The target was a response regulator receiver protein from Pseudomonadota.

Target sequence: MMSKQVLYVEDNEDNVYMLSRRLKRKGWEVDVAFTGEDGVKMASDKAYDLILMDLSLPGIDGWQATQILRDKGVATPIIALSAHAMQEHIDQAISAGANDFDSKPVDFTRLLEKMSKLGE

Starting binder: SYLERVKKRFAKIFRDIREAARNGFSPKSVAKIIEELESFIEELRRSGKAKNALRTAESHLRIMEFIYRKALKKARAQ

Structure prediction before any mutation:
Amino acid sequence: MMSKQVLYVEDNEDNVYMLSRRLKRKGWEVDVAFTGEDGVKMASDKAYDLILMDLSLPGIDGWQATQILRDKGVATPIIALSAHAMQEHIDQAISAGANDFDSKPVDFTRLLEKMSKLGE
Amino acid sequence: SYLERVKKRFAKIFRDIREAARNGFSPKSVAKIIEELESFIEELRRSGKAKNALRTAESHLRIMEFIYRKALKKARAQ
Repeated sequence: MMSKQVLYVEDNEDNVYMLSRRLKRKGWEVDVAFTGEDGVKMASDKAYDLILMDLSLPGIDGWQATQILRDKGVATPIIALSAHAMQEHIDQAISAGANDFDSKPVDFTRLLEKMSKLGE
Repeated sequence: SYLERVKKRFAKIFRDIREAARNGFSPKSVAKIIEELESFIEELRRSGKAKNALRTAESHLRIMEFIYRKALKKARAQ
């Protein structure tokens, strides 16, 4: 059975621990980047099935990281994650190149549905 | 190489999307992006070799079609 590989870009260690455990139970292989810069490097160097991109990152933020990946031609599906689900933030994420957006705190069932759809 | 051409075309489409967004997604700019996406998707489907590019292009085609309908409605209301 082929495992699906997700890159989770998130600076908060508690969020990383909580979500990664749940995703692994659902059969995802999870790699983690704790900064936008590391997320860009990892997604450029390895072909993931999906990226979960937290927008609030130290250094370059998740919008900038997404834009850099698209400028480099990295086509991996990206779900943007943000605690601030205002329409302006959603529009900005889409314009930067994200495929979808979801809110924090994470509703795991909803997020997993989006991941399955984009990662197929 | 084929994959390098795909990367270049993919990157150009997203630069065009960002430019259109900066200019308020006028109907003409969005229609141009839709044509670019449709052409790219057609090629990607024929090749079968760039699944992520196809998925992301299809995802954004649906988004651009929605934006296009909104832009037309706004223009007609003015």

All structures and binding effects described here came from computation rather than measurement.

The first variant put alanine in place of the binder's His60 and arginine in place of Ile63, and predicted affinity fell sharply. From helix 3, His60 had touched target Gly97 and Asn99 and hydrogen-bonded to the Ala98 backbone, while Ile63 had rested against target Ile94. The variant could not be placed reliably on the target, and neither mutation could be blamed alone. The starting binder remained the current lead.

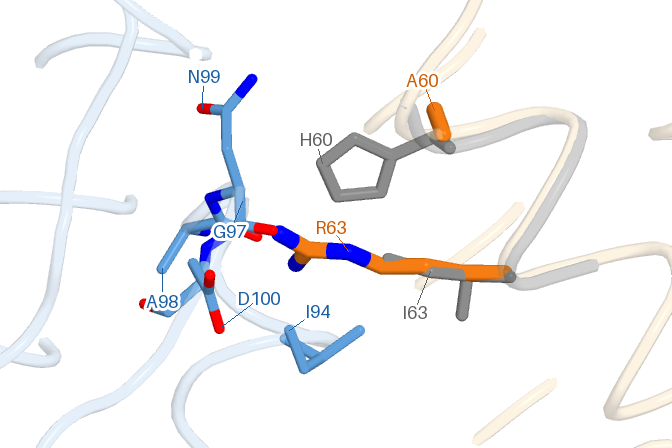
Alanine in place of His60 and arginine in place of Ile63 are overlaid on the starting pose, with old side chains gray, new ones orange, and target Ile94, Gly97, Ala98, Asn99 and Asp100 blue. Dashes in these pictures mark polar contacts in a single prediction; the description keeps to bonds found in a majority of the models.

Lysine in place of Arg18, on helix 1, gave a predicted loss. Lysine still touched target Gln67 but lacked arginine's salt bridge to Asp71, and binder Ala11 also parted from that aspartate. Positive charge alone was apparently insufficient without arginine's longer reach and forked tip.

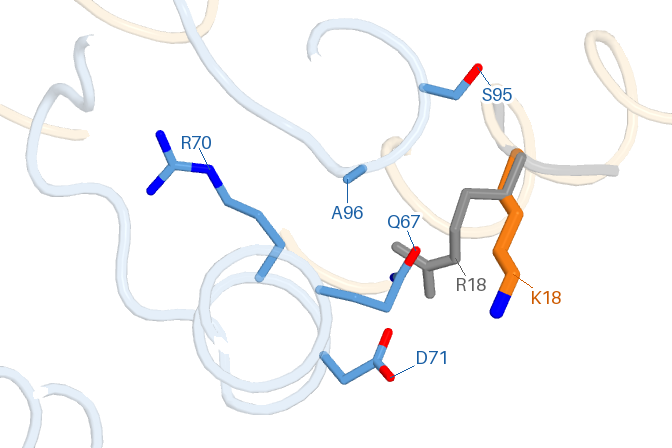
Lysine in place of Arg18 is shown near target Gln67 and Asp71.

Lysine in place of Arg18 was next paired with glutamate in place of Lys28, and predicted affinity fell. The bridge to target Asp71 was again missing. Position 28, on helix 2, made no lasting target contact with either side chain, so position 18 was the likelier cause.

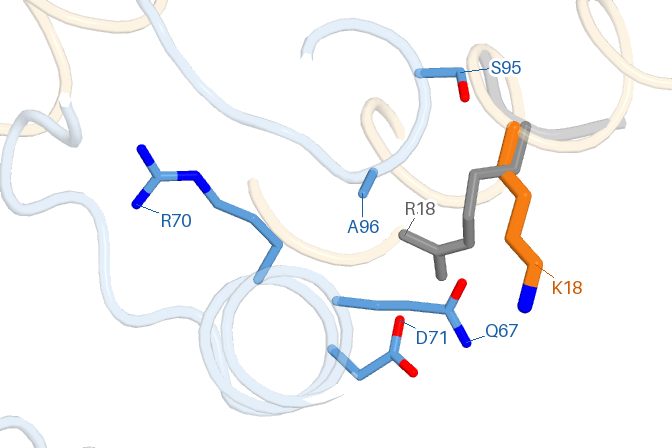
Lysine in place of Arg18 appears with target Gln67, Arg70 and Asp71.

Tyrosine in place of Phe14, on helix 1, brought a predicted gain. The ring kept its contacts with target Arg70 and Gly97 and added Gln67 and Ala96, while the hydroxyl hydrogen-bonded to the backbone of Ser95 and Ala96. Binder Ile17 also met target Ile94, and binder Phe25 met Asp91 and Ile94. Tyrosine probably suited this site because it bonded to exposed backbone without giving up aromatic packing. This variant became the current lead.

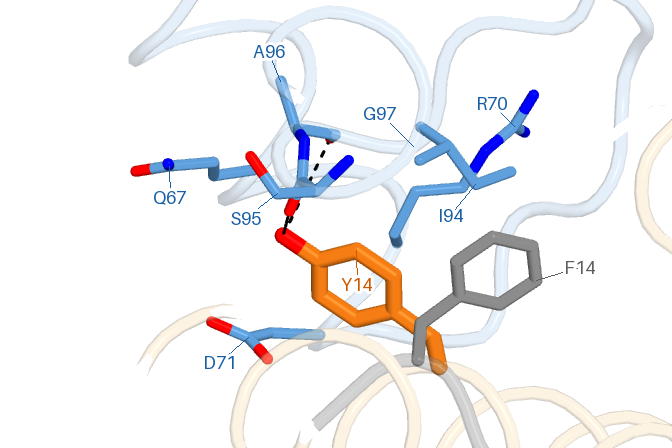
Tyrosine in place of Phe14 is shown among target Arg70, Ser95, Ala96 and Gly97.

With phenylalanine in place of Arg18, predicted affinity fell steeply. The ring touched target Gln67 but had no charge to pair with Asp71. Binder Tyr14 also lost its bond to target Ser95, and binder Ile17 and Phe25 gave up packing, suggesting that the disturbance spread.

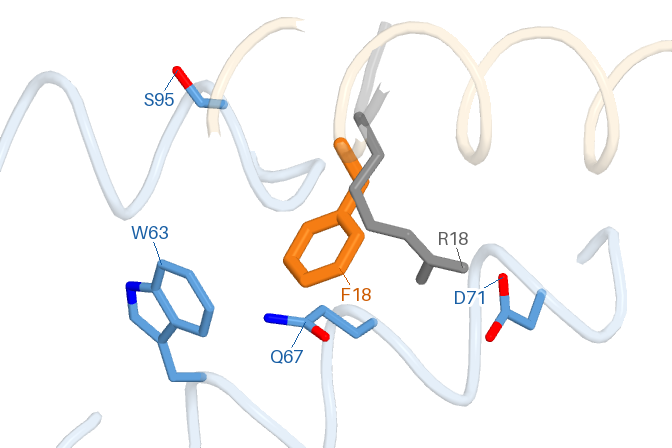
Phenylalanine in place of Arg18 appears near target Trp63, Gln67 and Asp71.

Serine in place of Ala57, on helix 3, produced a predicted gain and was carried into the current lead. Neither residue held a steady contact with the target. Binder Asn52 regained contact with target Ala75, but the contacts did not clearly explain the result.

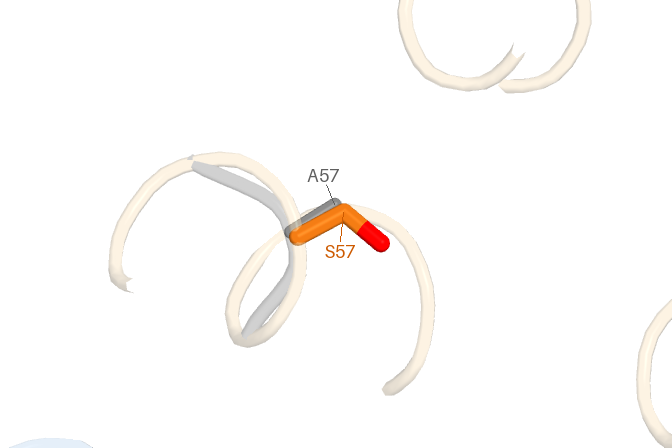
Serine in place of Ala57 is shown with no target residue near enough to draw.

Glutamine in place of His60 led to a predicted loss. Histidine had lain against target Ile94 and Gly97 and bonded to the backbone of Gly97 and Ala98, whereas glutamine only grazed Ile94, Ala98 and Asn99. Binder Tyr14 also lost its bond to target Ser95. A flexible amide seemed unable to position its polar atoms as the rigid ring had.

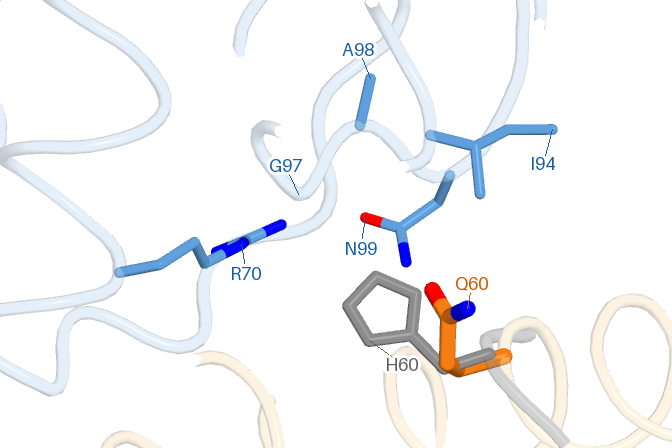
Glutamine in place of His60 appears with target Ile94, Gly97, Ala98 and Asn99.

When leucine was put in place of Phe10, on helix 1, predicted affinity fell. Both side chains touched target Gly73 and Ala75, but only phenylalanine reached Arg70. The site seemed to reward the breadth of a ring beyond simple hydrophobicity.

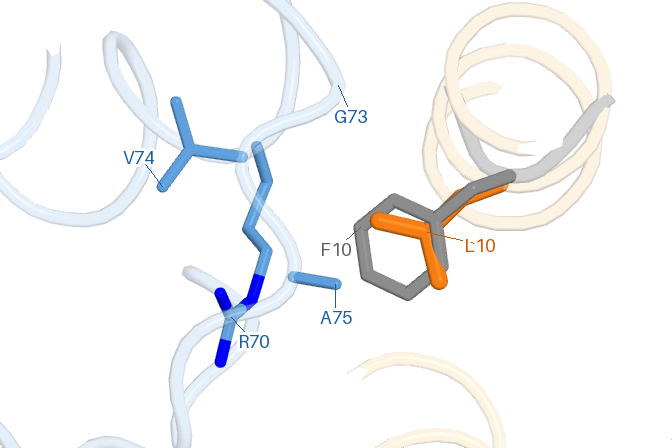
Leucine in place of Phe10 is shown beside target Arg70, Gly73, Val74 and Ala75.

Phenylalanine in place of Tyr14 reversed an earlier mutation, and the result was a predicted loss. The ring still touched target Arg70 and Gly97, but the backbone bonds to Ser95 and Ala96 vanished, and binder Ile17 and Phe25 left target Ile94. The hydroxyl's value was thus supported in both directions.

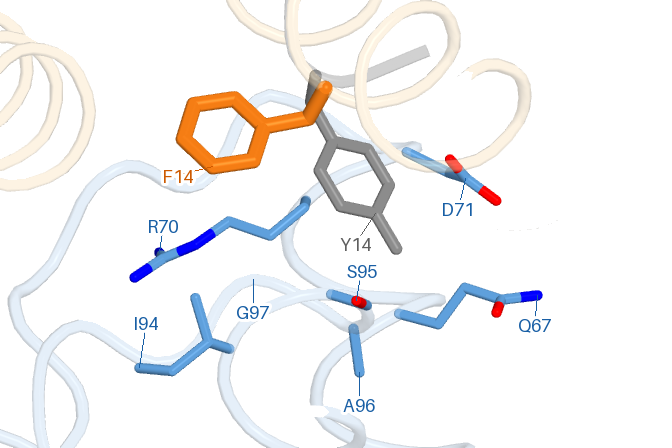
Phenylalanine in place of Tyr14 appears among target Arg70, Ser95, Ala96 and Gly97.

Histidine in place of Lys51, on helix 3, left predicted affinity essentially unchanged. Lysine had only brushed target Glu120, and histidine found no steady partner, so little seemed to be at stake here. The current lead kept its lysine.

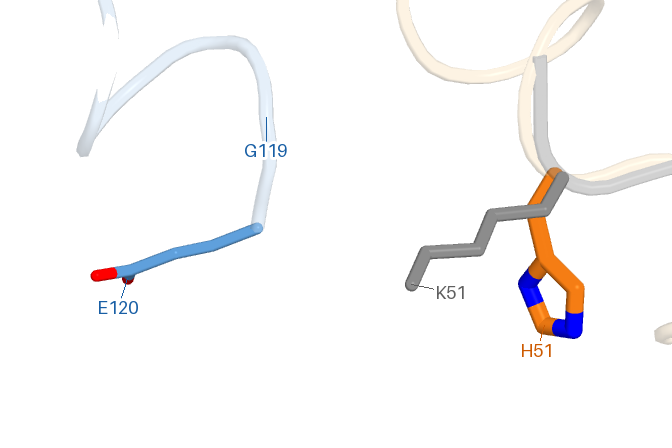
Histidine in place of Lys51 is shown near target Gly119 and Glu120.

The next variant combined phenylalanine in place of Arg18 with glutamine in place of His60, for a large predicted loss. Phenylalanine lay against target Gln67, Arg70 and Ala96, but the Asp71 salt bridge was gone, as were histidine's bonds to target Gly97 and Ala98. Each mutation had been unfavorable alone, and the new packing evidently did not make up for the missing polar contacts.

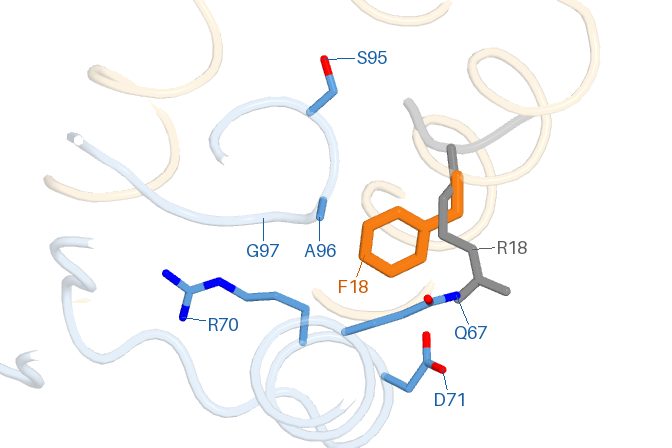
Phenylalanine in place of Arg18 appears with target Gln67, Arg70, Asp71 and Ala96.

With isoleucine in place of His60, predicted affinity fell a long way. Its side chain could not hydrogen-bond and kept no stable target contact, while binder Tyr14 traded its backbone bond to target Ser95 for one to Gly97. Taken with the milder result for glutamine, this suggested that position 60 needed both polarity and histidine's shape.

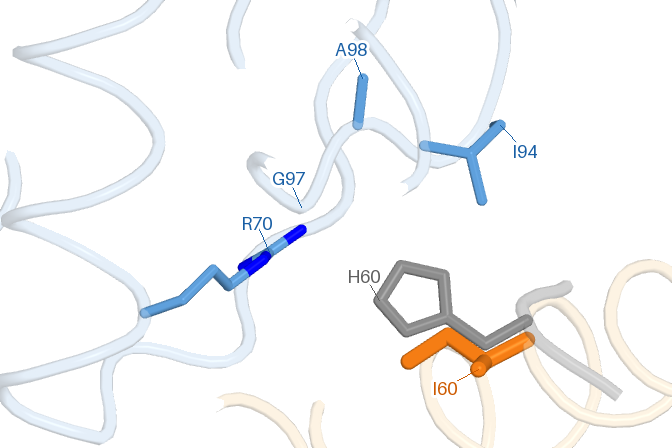
Isoleucine in place of His60 is shown near target Ile94, Gly97 and Ala98.

Serine in place of Thr56 came together with arginine in place of Lys70, both on helix 3, and predicted affinity rose. Serine kept threonine's hydrogen bonds to the target's Ala75 backbone and Asn99, and exchanged packing against Asn99 for a bond from its own backbone. Binder His60 also gained a bond to that asparagine. The binder's new Arg70 formed a salt bridge with target Asp91, where lysine had made no steady contact. Either the smaller side chain or the longer charged one might have been responsible, and both entered the current lead.

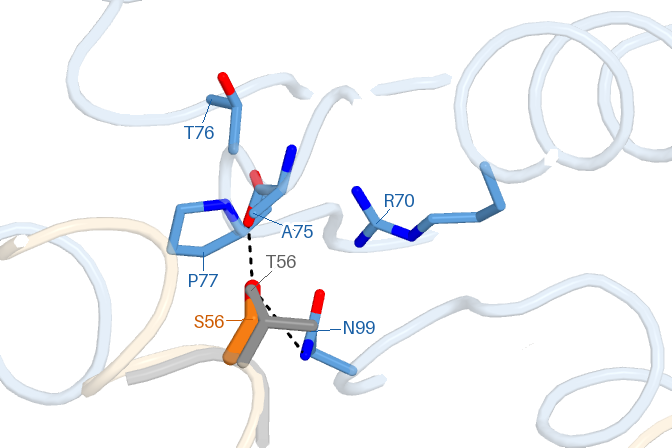
Serine in place of Thr56 appears beside target Ala75, Thr76, Pro77 and Asn99.

Glutamine in place of His60 was tried on this new background and gave a predicted loss. Histidine's hydrogen bonds to target Gly97, Ala98 and Asn99 gave way to glancing contacts, and binder Ile17 and Phe25 came off target Ile94. The preference for histidine had survived the nearby change.

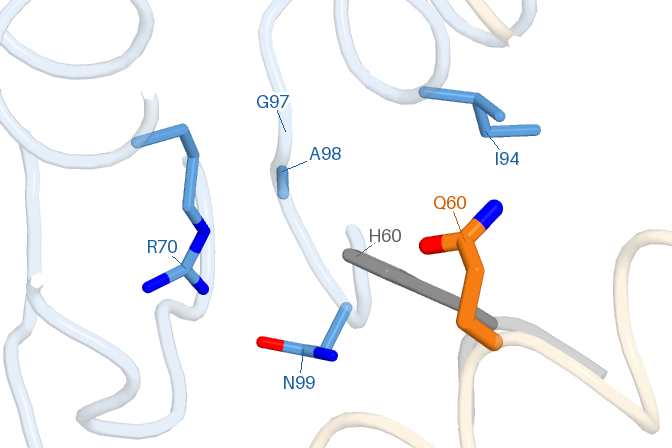
Glutamine in place of His60 is shown among target Ile94, Gly97, Ala98 and Asn99.

Methionine in place of Lys51, together with alanine in place of Ile63, caused a large predicted loss. Lys51 had held no steady contact, whereas Ile63 had covered target Ile90, Ile94 and Asn99. No dependable model of the complex emerged. Removing isoleucine's hydrophobic bulk was the more plausible cause, although no variant isolated it.

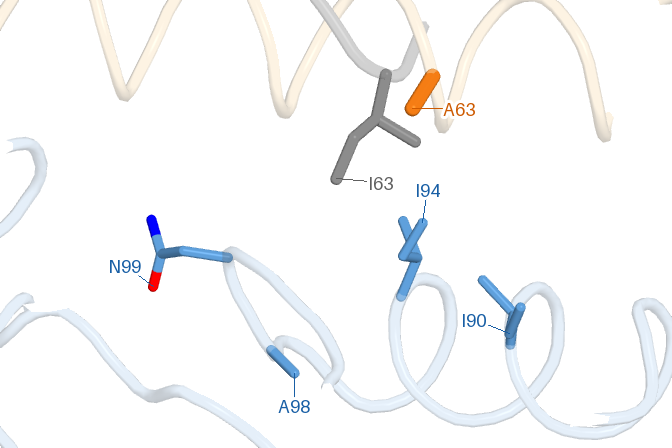
Alanine in place of Ile63 appears with target Ile90, Ile94 and Asn99.

Tyrosine in place of Phe25, in a binder loop, made predicted affinity fall. Phenylalanine had rested on target Asp91 and Ile94, but tyrosine merely skimmed Ile94 and Ser95. Binder Ile17 and His60 lost contact with target Ile94, as did binder Ile63 with target Ile90. Unlike at position 14, the added hydroxyl found no hydrogen bond to the target, and it may have unsettled this hydrophobic cluster.

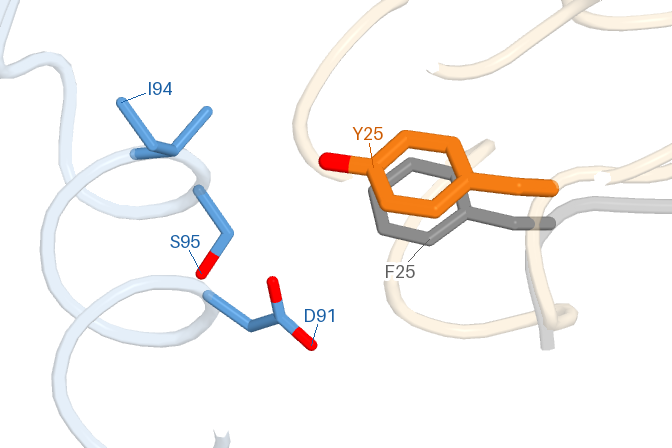
Tyrosine in place of Phe25 is shown near target Asp91, Ile94 and Ser95.

The best design overall carried tyrosine in place of Phe14, serine in place of both Thr56 and Ala57, and arginine in place of Lys70. It showed a large predicted gain over the start, with a confidently modelled interface.

Final binder: SYLERVKKRFAKIYRDIREAARNGFSPKSVAKIIEELESFIEELRRSGKAKNALRSSESHLRIMEFIYRRALKKARAQ

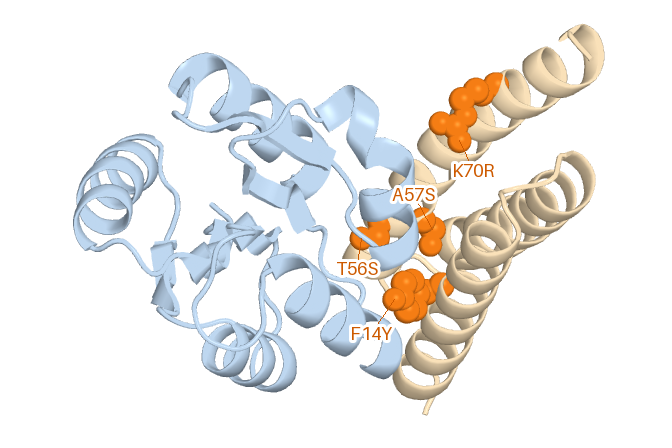
The whole final complex is shown with the target pale blue, the binder pale orange, and side chains that differ from the start as orange spheres.

Against this target, the predictions favored a binder that used helices 1 and 3 to hydrogen-bond to the exposed backbone from target Ser95 to Asn99. That meant tyrosine at binder position 14 and histidine at 60, accompanied by small hydroxyl-bearing residues at 56 and 59 beside target Asn99. They favored arginine at 18 for target Asp71 and phenylalanine at 10 against the target's Arg70 and neighboring loop. Binder Ile17, Phe25 and Ile63 supplied nonpolar cover around target Ile94. Serine at 57 was favored for unclear reasons, while serine at 56 and arginine at 70, facing target Asp91, were supported only as a pair. The predictions argued against replacing the binder's His60 or Arg18, even with similar chemistry, and against shrinking Phe10, removing the hydroxyl at 14, adding one at 25 and, less certainly, giving up Ile63.